# A nanobody against a bacterial DUF4194 protein

How do you grip a surface where acids, bases, polar groups and aromatic rings sit side by side? A binder has to cover the rings while offering partners to the polar atoms it takes away from water. That is the problem posed by this site on a bacterial DUF4194 domain-containing protein.

The target sequence: MNYPTKHYEIVQNLLNGKFILHKDEIFDIVSGNYDFYKMFFKKSFKYDLIKTSEVIYLASDNTSEKFSRNLMLVLAILVDYINLQGKDIYEELYKSYKISEIESIIKNSSYKSVCRNIVIEQLFKNDCQKRNIINYNSEYDTFQFTSAINVFLEQAKDISKMNYIEEEEGQKELI

The starting nanobody: DVQLQASGGGSVQAGGSLRLSCVASQNIVNKYLMGWYRQVPGSQRERVALITDGFTHYAGSVEGRFTISRDNAKNSIYLQMNNLKPEDSAVYYCRARYQDDYWGQGTQVTVSS

The predicted pose of the binder on its target:
Amino acid sequence: MNYPTKHYEIVQNLLNGKFILHKDEIFDIVSGNYDFYKMFFKKSFKYDLIKTSEVIYLASDNTSEKFSRNLMLVLAILVDYINLQGKDIYEELYKSYKISEIESIIKNSSYKSVCRNIVIEQLFKNDCQKRNIINYNSEYDTFQFTSAINVFLEQAKDISKMNYIEEEEGQKELI
Amino acid sequence: DVQLQASGGGSVQAGGSLRLSCVASQNIVNKYLMGWYRQVPGSQRERVALITDGFTHYAGSVEGRFTISRDNAKNSIYLQMNNLKPEDSAVYYCRARYQDDYWGQGTQVTVSS
């Protein structure tokens, strides 16, 4: 029985919570051995291997972790901000940001209270960076989202369109 | 202040290939969202491809045929265009975007039937 090339690197990256991006050398290796890795992680760890056209990552049924909820809330605010400015989501979301720009967008939004307990710097520089959801550039003190953010983007768009845009500060649902 | 120099355009028969290059006058490719756009006379400029270190995006009409890439050391981006079609004929522009927004002068691509 032969393990795929770079098996150690693949297992370590995925178990550390990293998203494998389409541009990564190991993306094609995992894709070409998808049935093996799907079974390997399901049987060995009870984790589900998820593959899209852009990324590969692990999920667990017990993923009620605070990180995913917090990221999706912040992302929904950012998507709402971009849409209200009439800008294209691909051109605006994937540009470089400073952490302070995200903080300012949240602070100036109608939804800032939803995020009051979220430490934005920790969310991005610790949680997103270790998962390969952002690339941080220390020379400019900026970050860029990777394609991994697309895993969260569709639900964030739904939240932005349906729940936030027509609501005012904690008010009841309109008839 | 930032200058973008696009090159590599030309004439090719349908099914052919071309490679476009865009060189920036400053070291910005690793900070800015870089992209290729194209424009046919009488139409609005359309997005063809975008790239950062961890993200690429293609217009549906070119996906699978075009590949955007970058070389940070040369402060450059590229567009490899394969299996070209007459409808790909346009002036191609590179763009660098952060809070500011820079466009190259464009390079003509012409694909004959």

All structures and binding outcomes here come from computation, and none has been measured in an experiment. Numbering runs sequentially along each chain, without an antibody numbering scheme. Each trial makes substitutions in the nanobody and is compared with the incumbent, the leading design at that point.

## G54N

What happens when Gly54 in CDR2 gains an amide side chain? G54N gives a much poorer predicted binder. The glycine makes a backbone-to-backbone hydrogen bond with the target's Ser147, whereas asparagine rests against target Asn135 and Thr146 without that bond. The nanobody's Arg47 and Leu50 also lose contact with target Glu91, suggesting a wider shift.

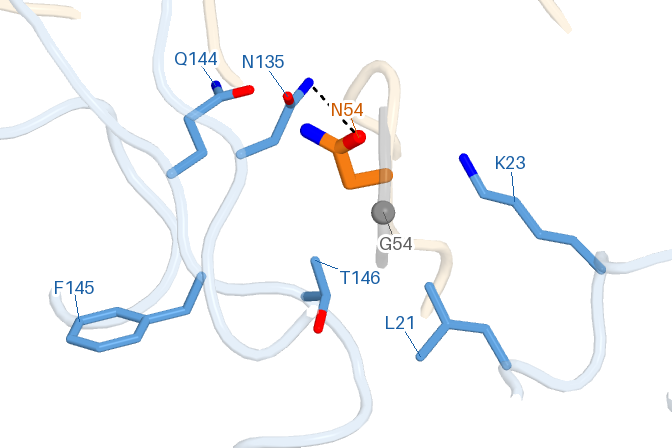
G54N near target Asn135 and Thr146, with the old side chain in gray, the new one in orange and target residues in blue. Only one of the repeated predictions is pictured each time, with dashes for its possible hydrogen bonds; the text follows the consensus of the predictions, so the two can differ.

## L33G and Y98L

How does the design fare with L33G in CDR1 and Y98L in CDR3? It becomes a far poorer predicted binder. Leu33 lies against the target's Glu91 and Lys95, and Tyr98 against its Ser96 and Thr142. Both substitutions remove bulk, and the variant cannot be placed reliably, so their effects cannot be separated.

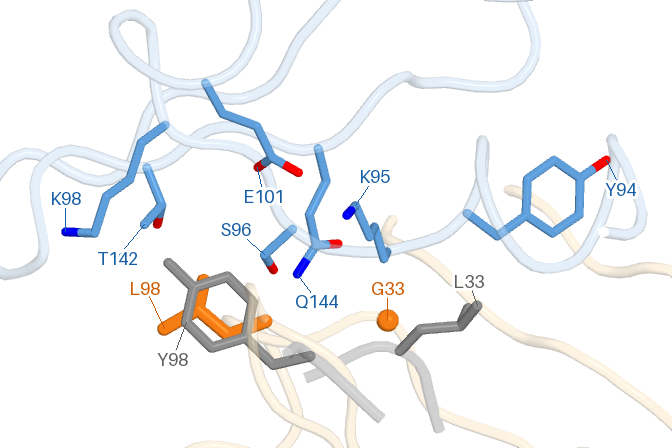
L33G and Y98L near target Lys95, Ser96 and Thr142.

## H57I

Can isoleucine replace His57 in CDR2? With H57I, the nanobody is a much poorer predicted binder. The histidine leans on the target's Tyr90, while the variant has no dependable binding position. A branched side chain may fit that aromatic surface less well than a flat ring.

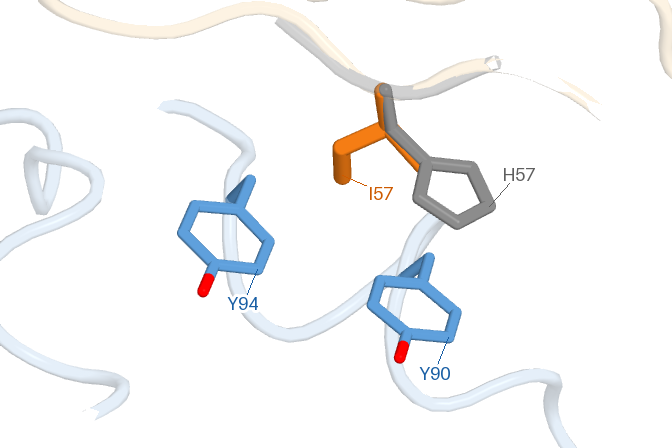
H57I overlaid on the earlier design's pose, beside target Tyr90 and Tyr94.

## T56A

What about trimming Thr56 in CDR2? T56A yields a far poorer predicted binder. Threonine and alanine both only graze the target's Ser147, so the contacts do not explain the drop.

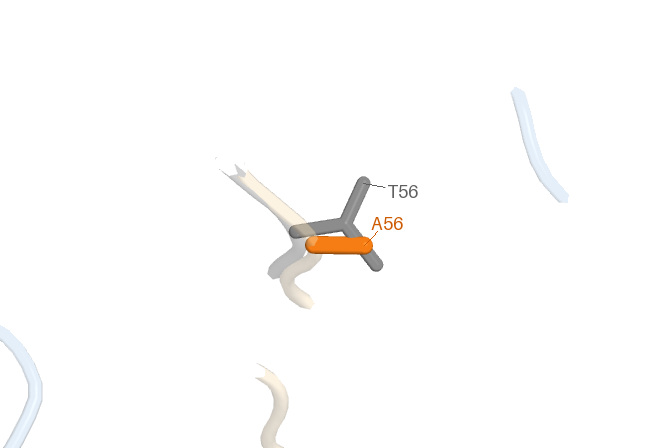
T56A, with no target residue close enough to be drawn.

## T52P and R95L

What comes of pairing T52P in CDR2 with R95L in CDR3? The result is a much poorer predicted binder, with an uncertain pose. In the incumbent, Thr52 touches the target's Gln144 and Arg95 forms a salt bridge with its Glu91. Proline constrains the backbone and leucine removes the charge, and either could be responsible.

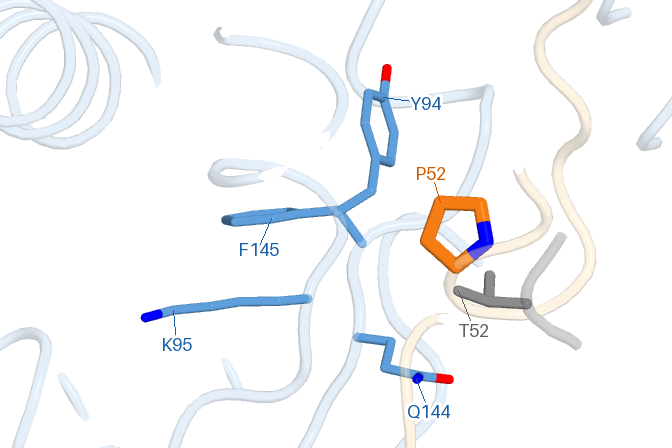
T52P overlaid on the earlier design's pose, near target Tyr94 and Gln144.

## D53E

Does a longer acid suit position 53 in CDR2? D53E makes a better predicted binder and becomes the incumbent. Aspartate hydrogen-bonds to the target's Asn135, while glutamate only brushes target Lys23, Asn135 and Gln144. The nanobody's Leu50 also slips off target Glu91. Extra reach toward the positive lysine might help, but these contacts do not clearly account for the gain.

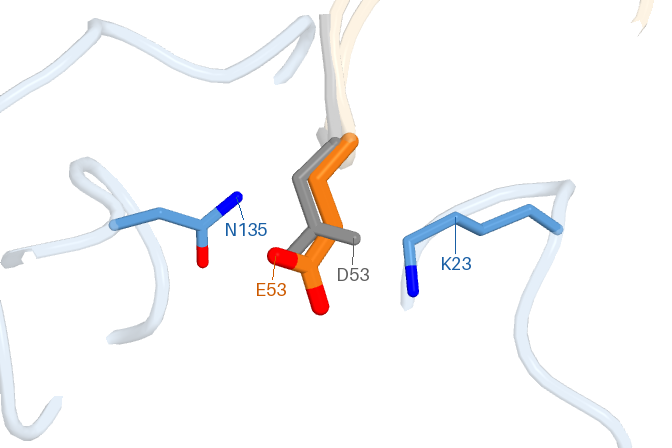
D53E beside target Lys23 and Asn135.

## T52A and G54T

How do T52A and G54T work together in CDR2? They produce a far poorer predicted binder that cannot be positioned with confidence. Alanine shortens the side chain that meets target Gln144, and threonine adds branching where glycine's backbone bonds to target Ser147. Neither can be blamed individually.

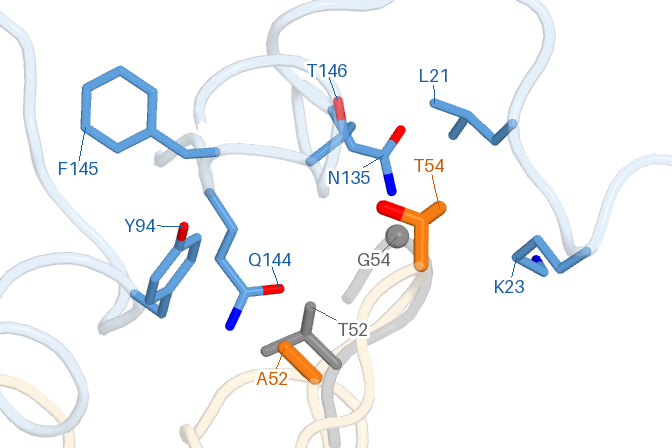
T52A and G54T near target Asn135, Gln144 and Thr146.

## L33V and Y98F

What follows from the conservative pair L33V in CDR1 and Y98F in CDR3? This variant is a much poorer predicted binder, and its placement is unreliable. Valine has less reach than Leu33, which now touches target Glu91, Tyr94 and Lys95. Phenylalanine drops the hydroxyl from the ring lying on target Ser96 and Thr142. Either small change could matter.

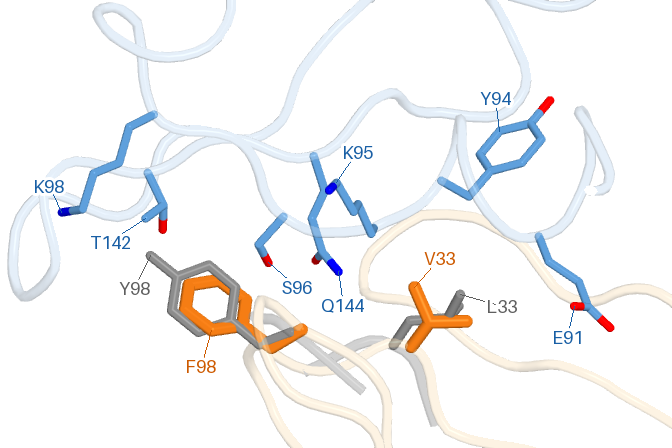
L33V and Y98F near target Tyr94, Lys95, Ser96 and Thr142.

## R97F

Can an aromatic ring stand in for Arg97 in CDR3? R97F is a poorer predicted binder. Arginine forms a salt bridge with the target's Glu92 but sits near its positive Lys87 and Lys95. Phenylalanine avoids that repulsion and lies on target Glu91 and Lys95, yet has nothing polar to offer Glu92, which may be the cost.

Elsewhere, the nanobody's Tyr32 gains contact with target Ser96. Its Asn27 loses a hydrogen bond to target Tyr140, and its Tyr37 and Arg47 lose packing against target Glu91 and Tyr90, respectively.

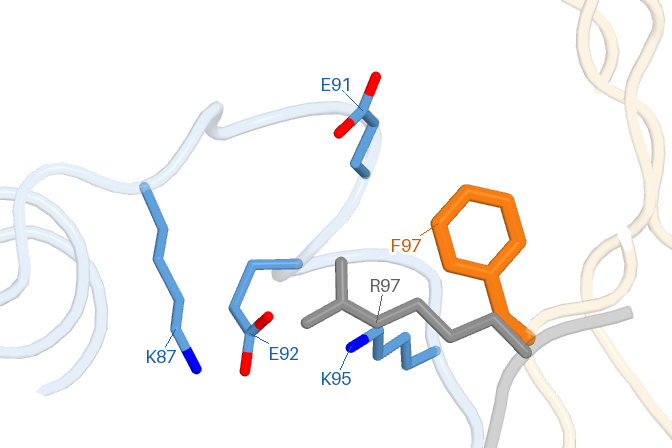
R97F among target Lys87, Glu91, Glu92 and Lys95.

## K31I

What does isoleucine do in place of Lys31 in CDR1? K31I leaves a far poorer predicted binder with no trustworthy pose. Lys31 rests on the target's Tyr140 and hydrogen-bonds through its backbone to target Ser96 and Gln144. Branching close to the backbone might disturb that arrangement.

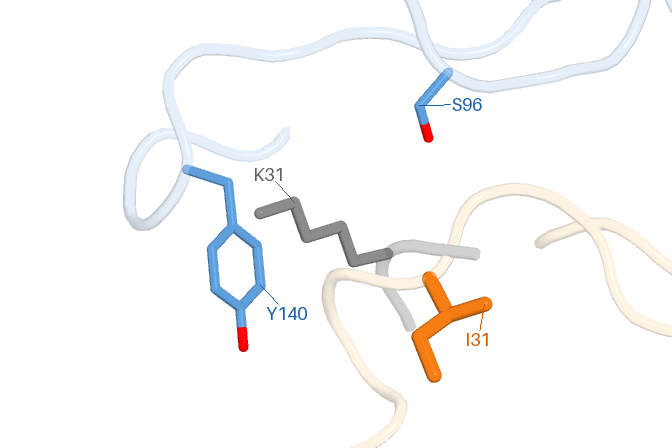
K31I overlaid on the earlier design's pose, beside target Ser96 and Tyr140.

## G54L

Does a hydrophobic side chain suit position 54 in CDR2? G54L is a much poorer predicted binder. Glycine's backbone bonds to target Ser147 give way to an uncertain pose, possibly because this close approach leaves little room for a side chain.

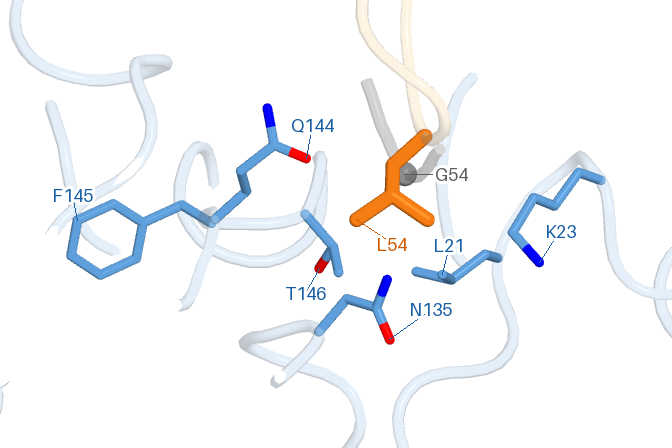
G54L near target Leu21, Asn135 and Thr146.

## G54Y and R97K

What if G54Y in CDR2 accompanies R97K in CDR3? Together they make a far poorer predicted binder, with no reliable placement. Lysine keeps the charge that pairs with target Glu92, while tyrosine adds a large ring at the Ser147 contact. Earlier trials point toward position 54, but the lysine is not tested alone.

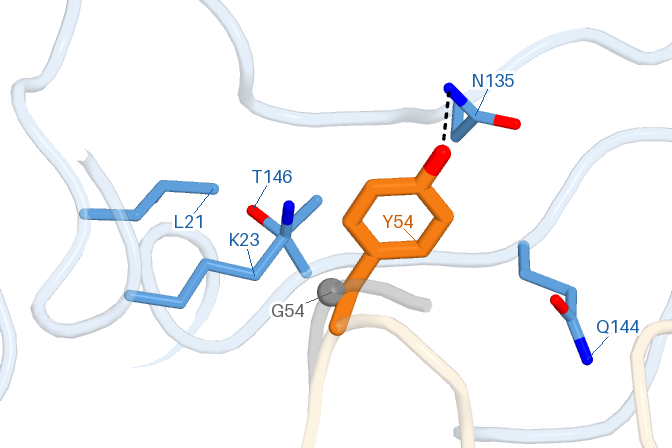
G54Y near target Lys23, Asn135 and Thr146.

## Y98H

Will a smaller ring serve at position 98 in CDR3? Y98H gives a poorer predicted binder. Histidine keeps tyrosine's contact with target Ser96 but misses Thr142, suggesting that reach matters. The target's Tyr140 also trades a hydrogen bond with the nanobody's Asn27 for one with its Lys31, and the nanobody's Arg97 moves clear of target Lys95.

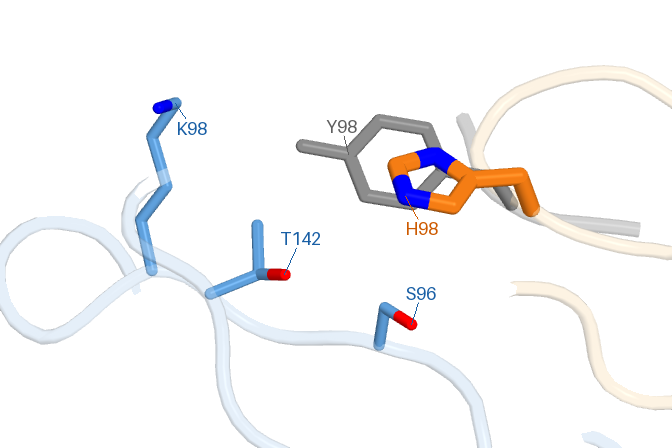
Y98H near target Ser96, Lys98 and Thr142.

## H57Y

How does tyrosine compare with His57 in CDR2? H57Y is about as good a predicted binder, and the incumbent keeps its histidine. Both rings lie against the target's Tyr90. Set beside the isoleucine result, this suggests that a flat ring matters more than its exact identity.

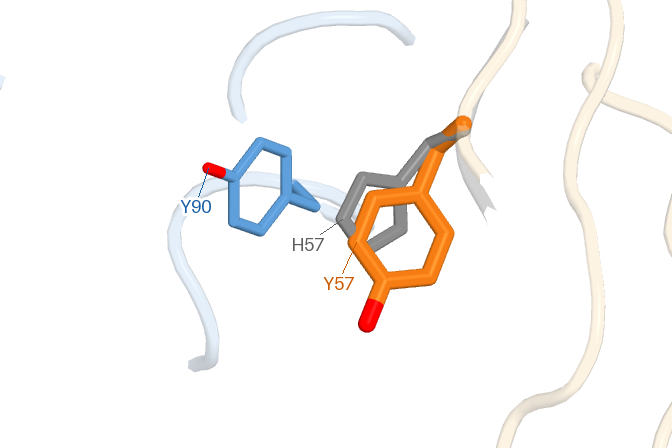
H57Y beside target Tyr90.

## N30T and R97H

What do N30T in CDR1 and R97H in CDR3 do together? The pair makes a better predicted binder, and both join Glu53 in the new incumbent. Asn30 only skims target Asn137 and Gln144, whereas threonine hydrogen-bonds to Asn137.

His97 lies on target Glu91 and Lys95 and hydrogen-bonds to Glu92 and the backbone of Glu91. Mostly neutral but still polar, it plausibly eases arginine's repulsion from the target's lysines while supplying bonds that phenylalanine cannot. The nanobody's Phe55 loses a contact with target Tyr90. Neither substitution is tested alone, so the credit stays with the pair.

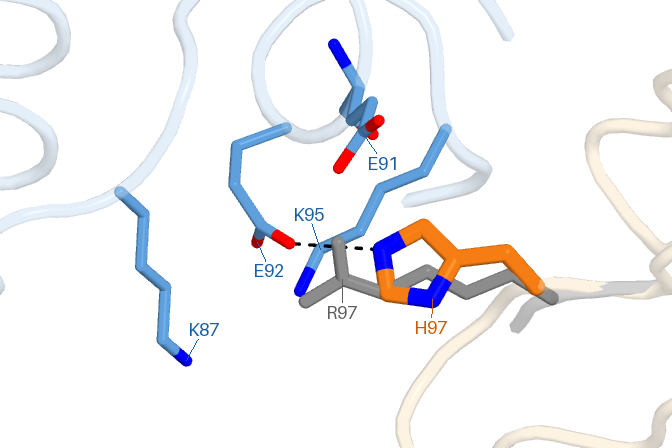
R97H among target Lys87, Glu91, Glu92 and Lys95.

## F55Q and Y98N

Can amides replace rings, with F55Q in CDR2 and Y98N in CDR3? The variant is a much poorer predicted binder whose pose is unresolved. Phe55 sits against the target's Tyr94 and Tyr98 against its Ser96. Losing either broad surface could explain the result.

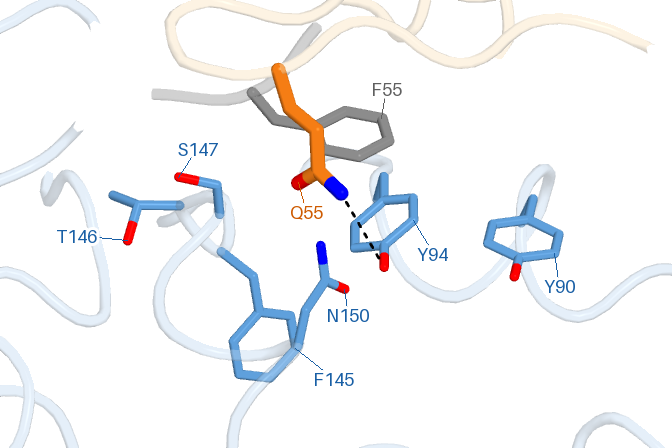
F55Q near target Tyr90, Tyr94 and Ser147.

## G54N in a new background

Does G54N behave differently in CDR2 of the current incumbent? It is again a poorer predicted binder, though by a smaller margin. Asparagine touches target Asn135 and Thr146 and now hydrogen-bonds to Lys23. That apparently fails to repay the loss of glycine's bonds to target Ser147 and of His97's bond to the target's Glu91 backbone.

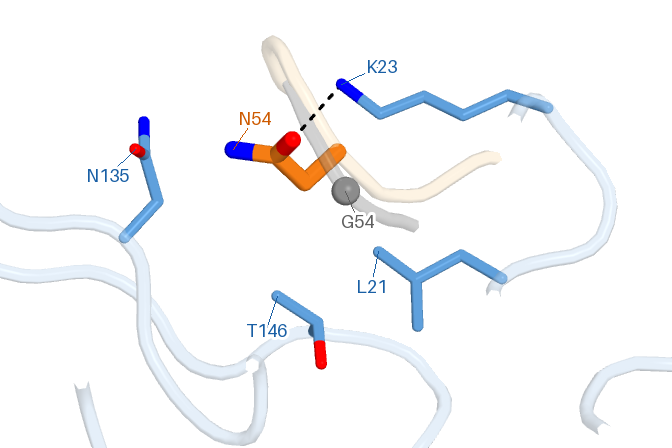
G54N near target Lys23, Asn135 and Thr146.

## G54M

What about flexible methionine at the same CDR2 position? G54M turns out a far poorer predicted binder. It too meets target Asn135 and Thr146 while giving up the Ser147 bonds, and the nanobody's His97 again loses its bond to the Glu91 backbone. New contacts from the nanobody's Leu33, Leu50 and Glu53 to target Tyr94, Glu91 and Asn135, respectively, do not appear to compensate.

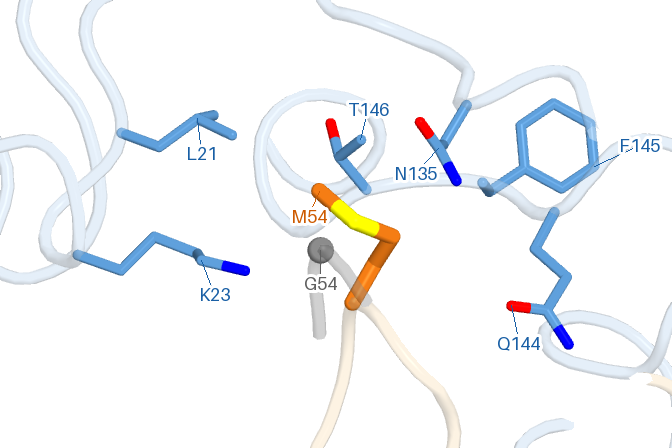
G54M near target Asn135, Gln144 and Thr146.

## What this target wants

The best design overall carries N30T, D53E and R97H. It is a far better predicted binder than the starting nanobody, with a confidently modelled interface.

Its sequence: DVQLQASGGGSVQAGGSLRLSCVASQNIVTKYLMGWYRQVPGSQRERVALITEGFTHYAGSVEGRFTISRDNAKNSIYLQMNNLKPEDSAVYYCRAHYQDDYWGQGTQVTVSS

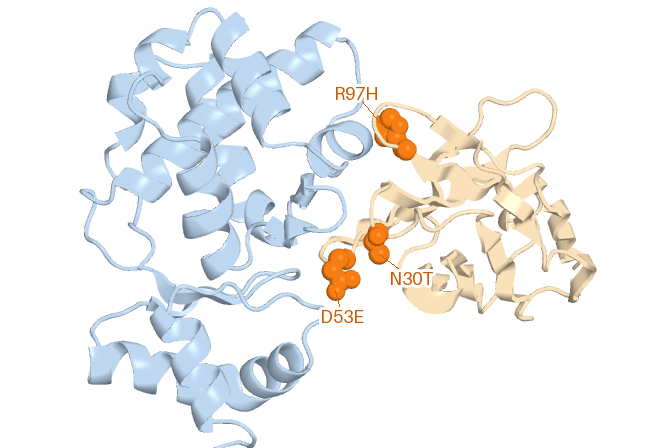
The final complex, with the target in pale blue, the nanobody in pale orange and the side chains that differ from the start as orange spheres.

The predictions favor complementing the target's acidic patch. Framework Arg47 forms salt bridges with target Asp88 and Glu91, and the nanobody's Arg95 and Tyr37 also engage Glu91, although none of these is tested alone. At position 97, where target acids and lysines meet, the favored design has a polar ring, accompanied by Thr30 bonding to target Asn137.

In CDR2, the predictions favor glycine at 54 for backbone bonding to target Ser147, glutamate at 53, which ends up salt-bridged to target Lys23, and histidine or tyrosine at 57 against target Tyr90. They also favor keeping the nanobody's Lys31, Thr56 and Tyr98 and, on the weaker evidence of paired substitutions, its Leu33, Thr52 and Phe55.

The changes to avoid, by these predictions, are isoleucine at 31 or 57, alanine at 56, a purely nonpolar ring at 97, a smaller ring at 98 and, most consistently, a side chain at 54.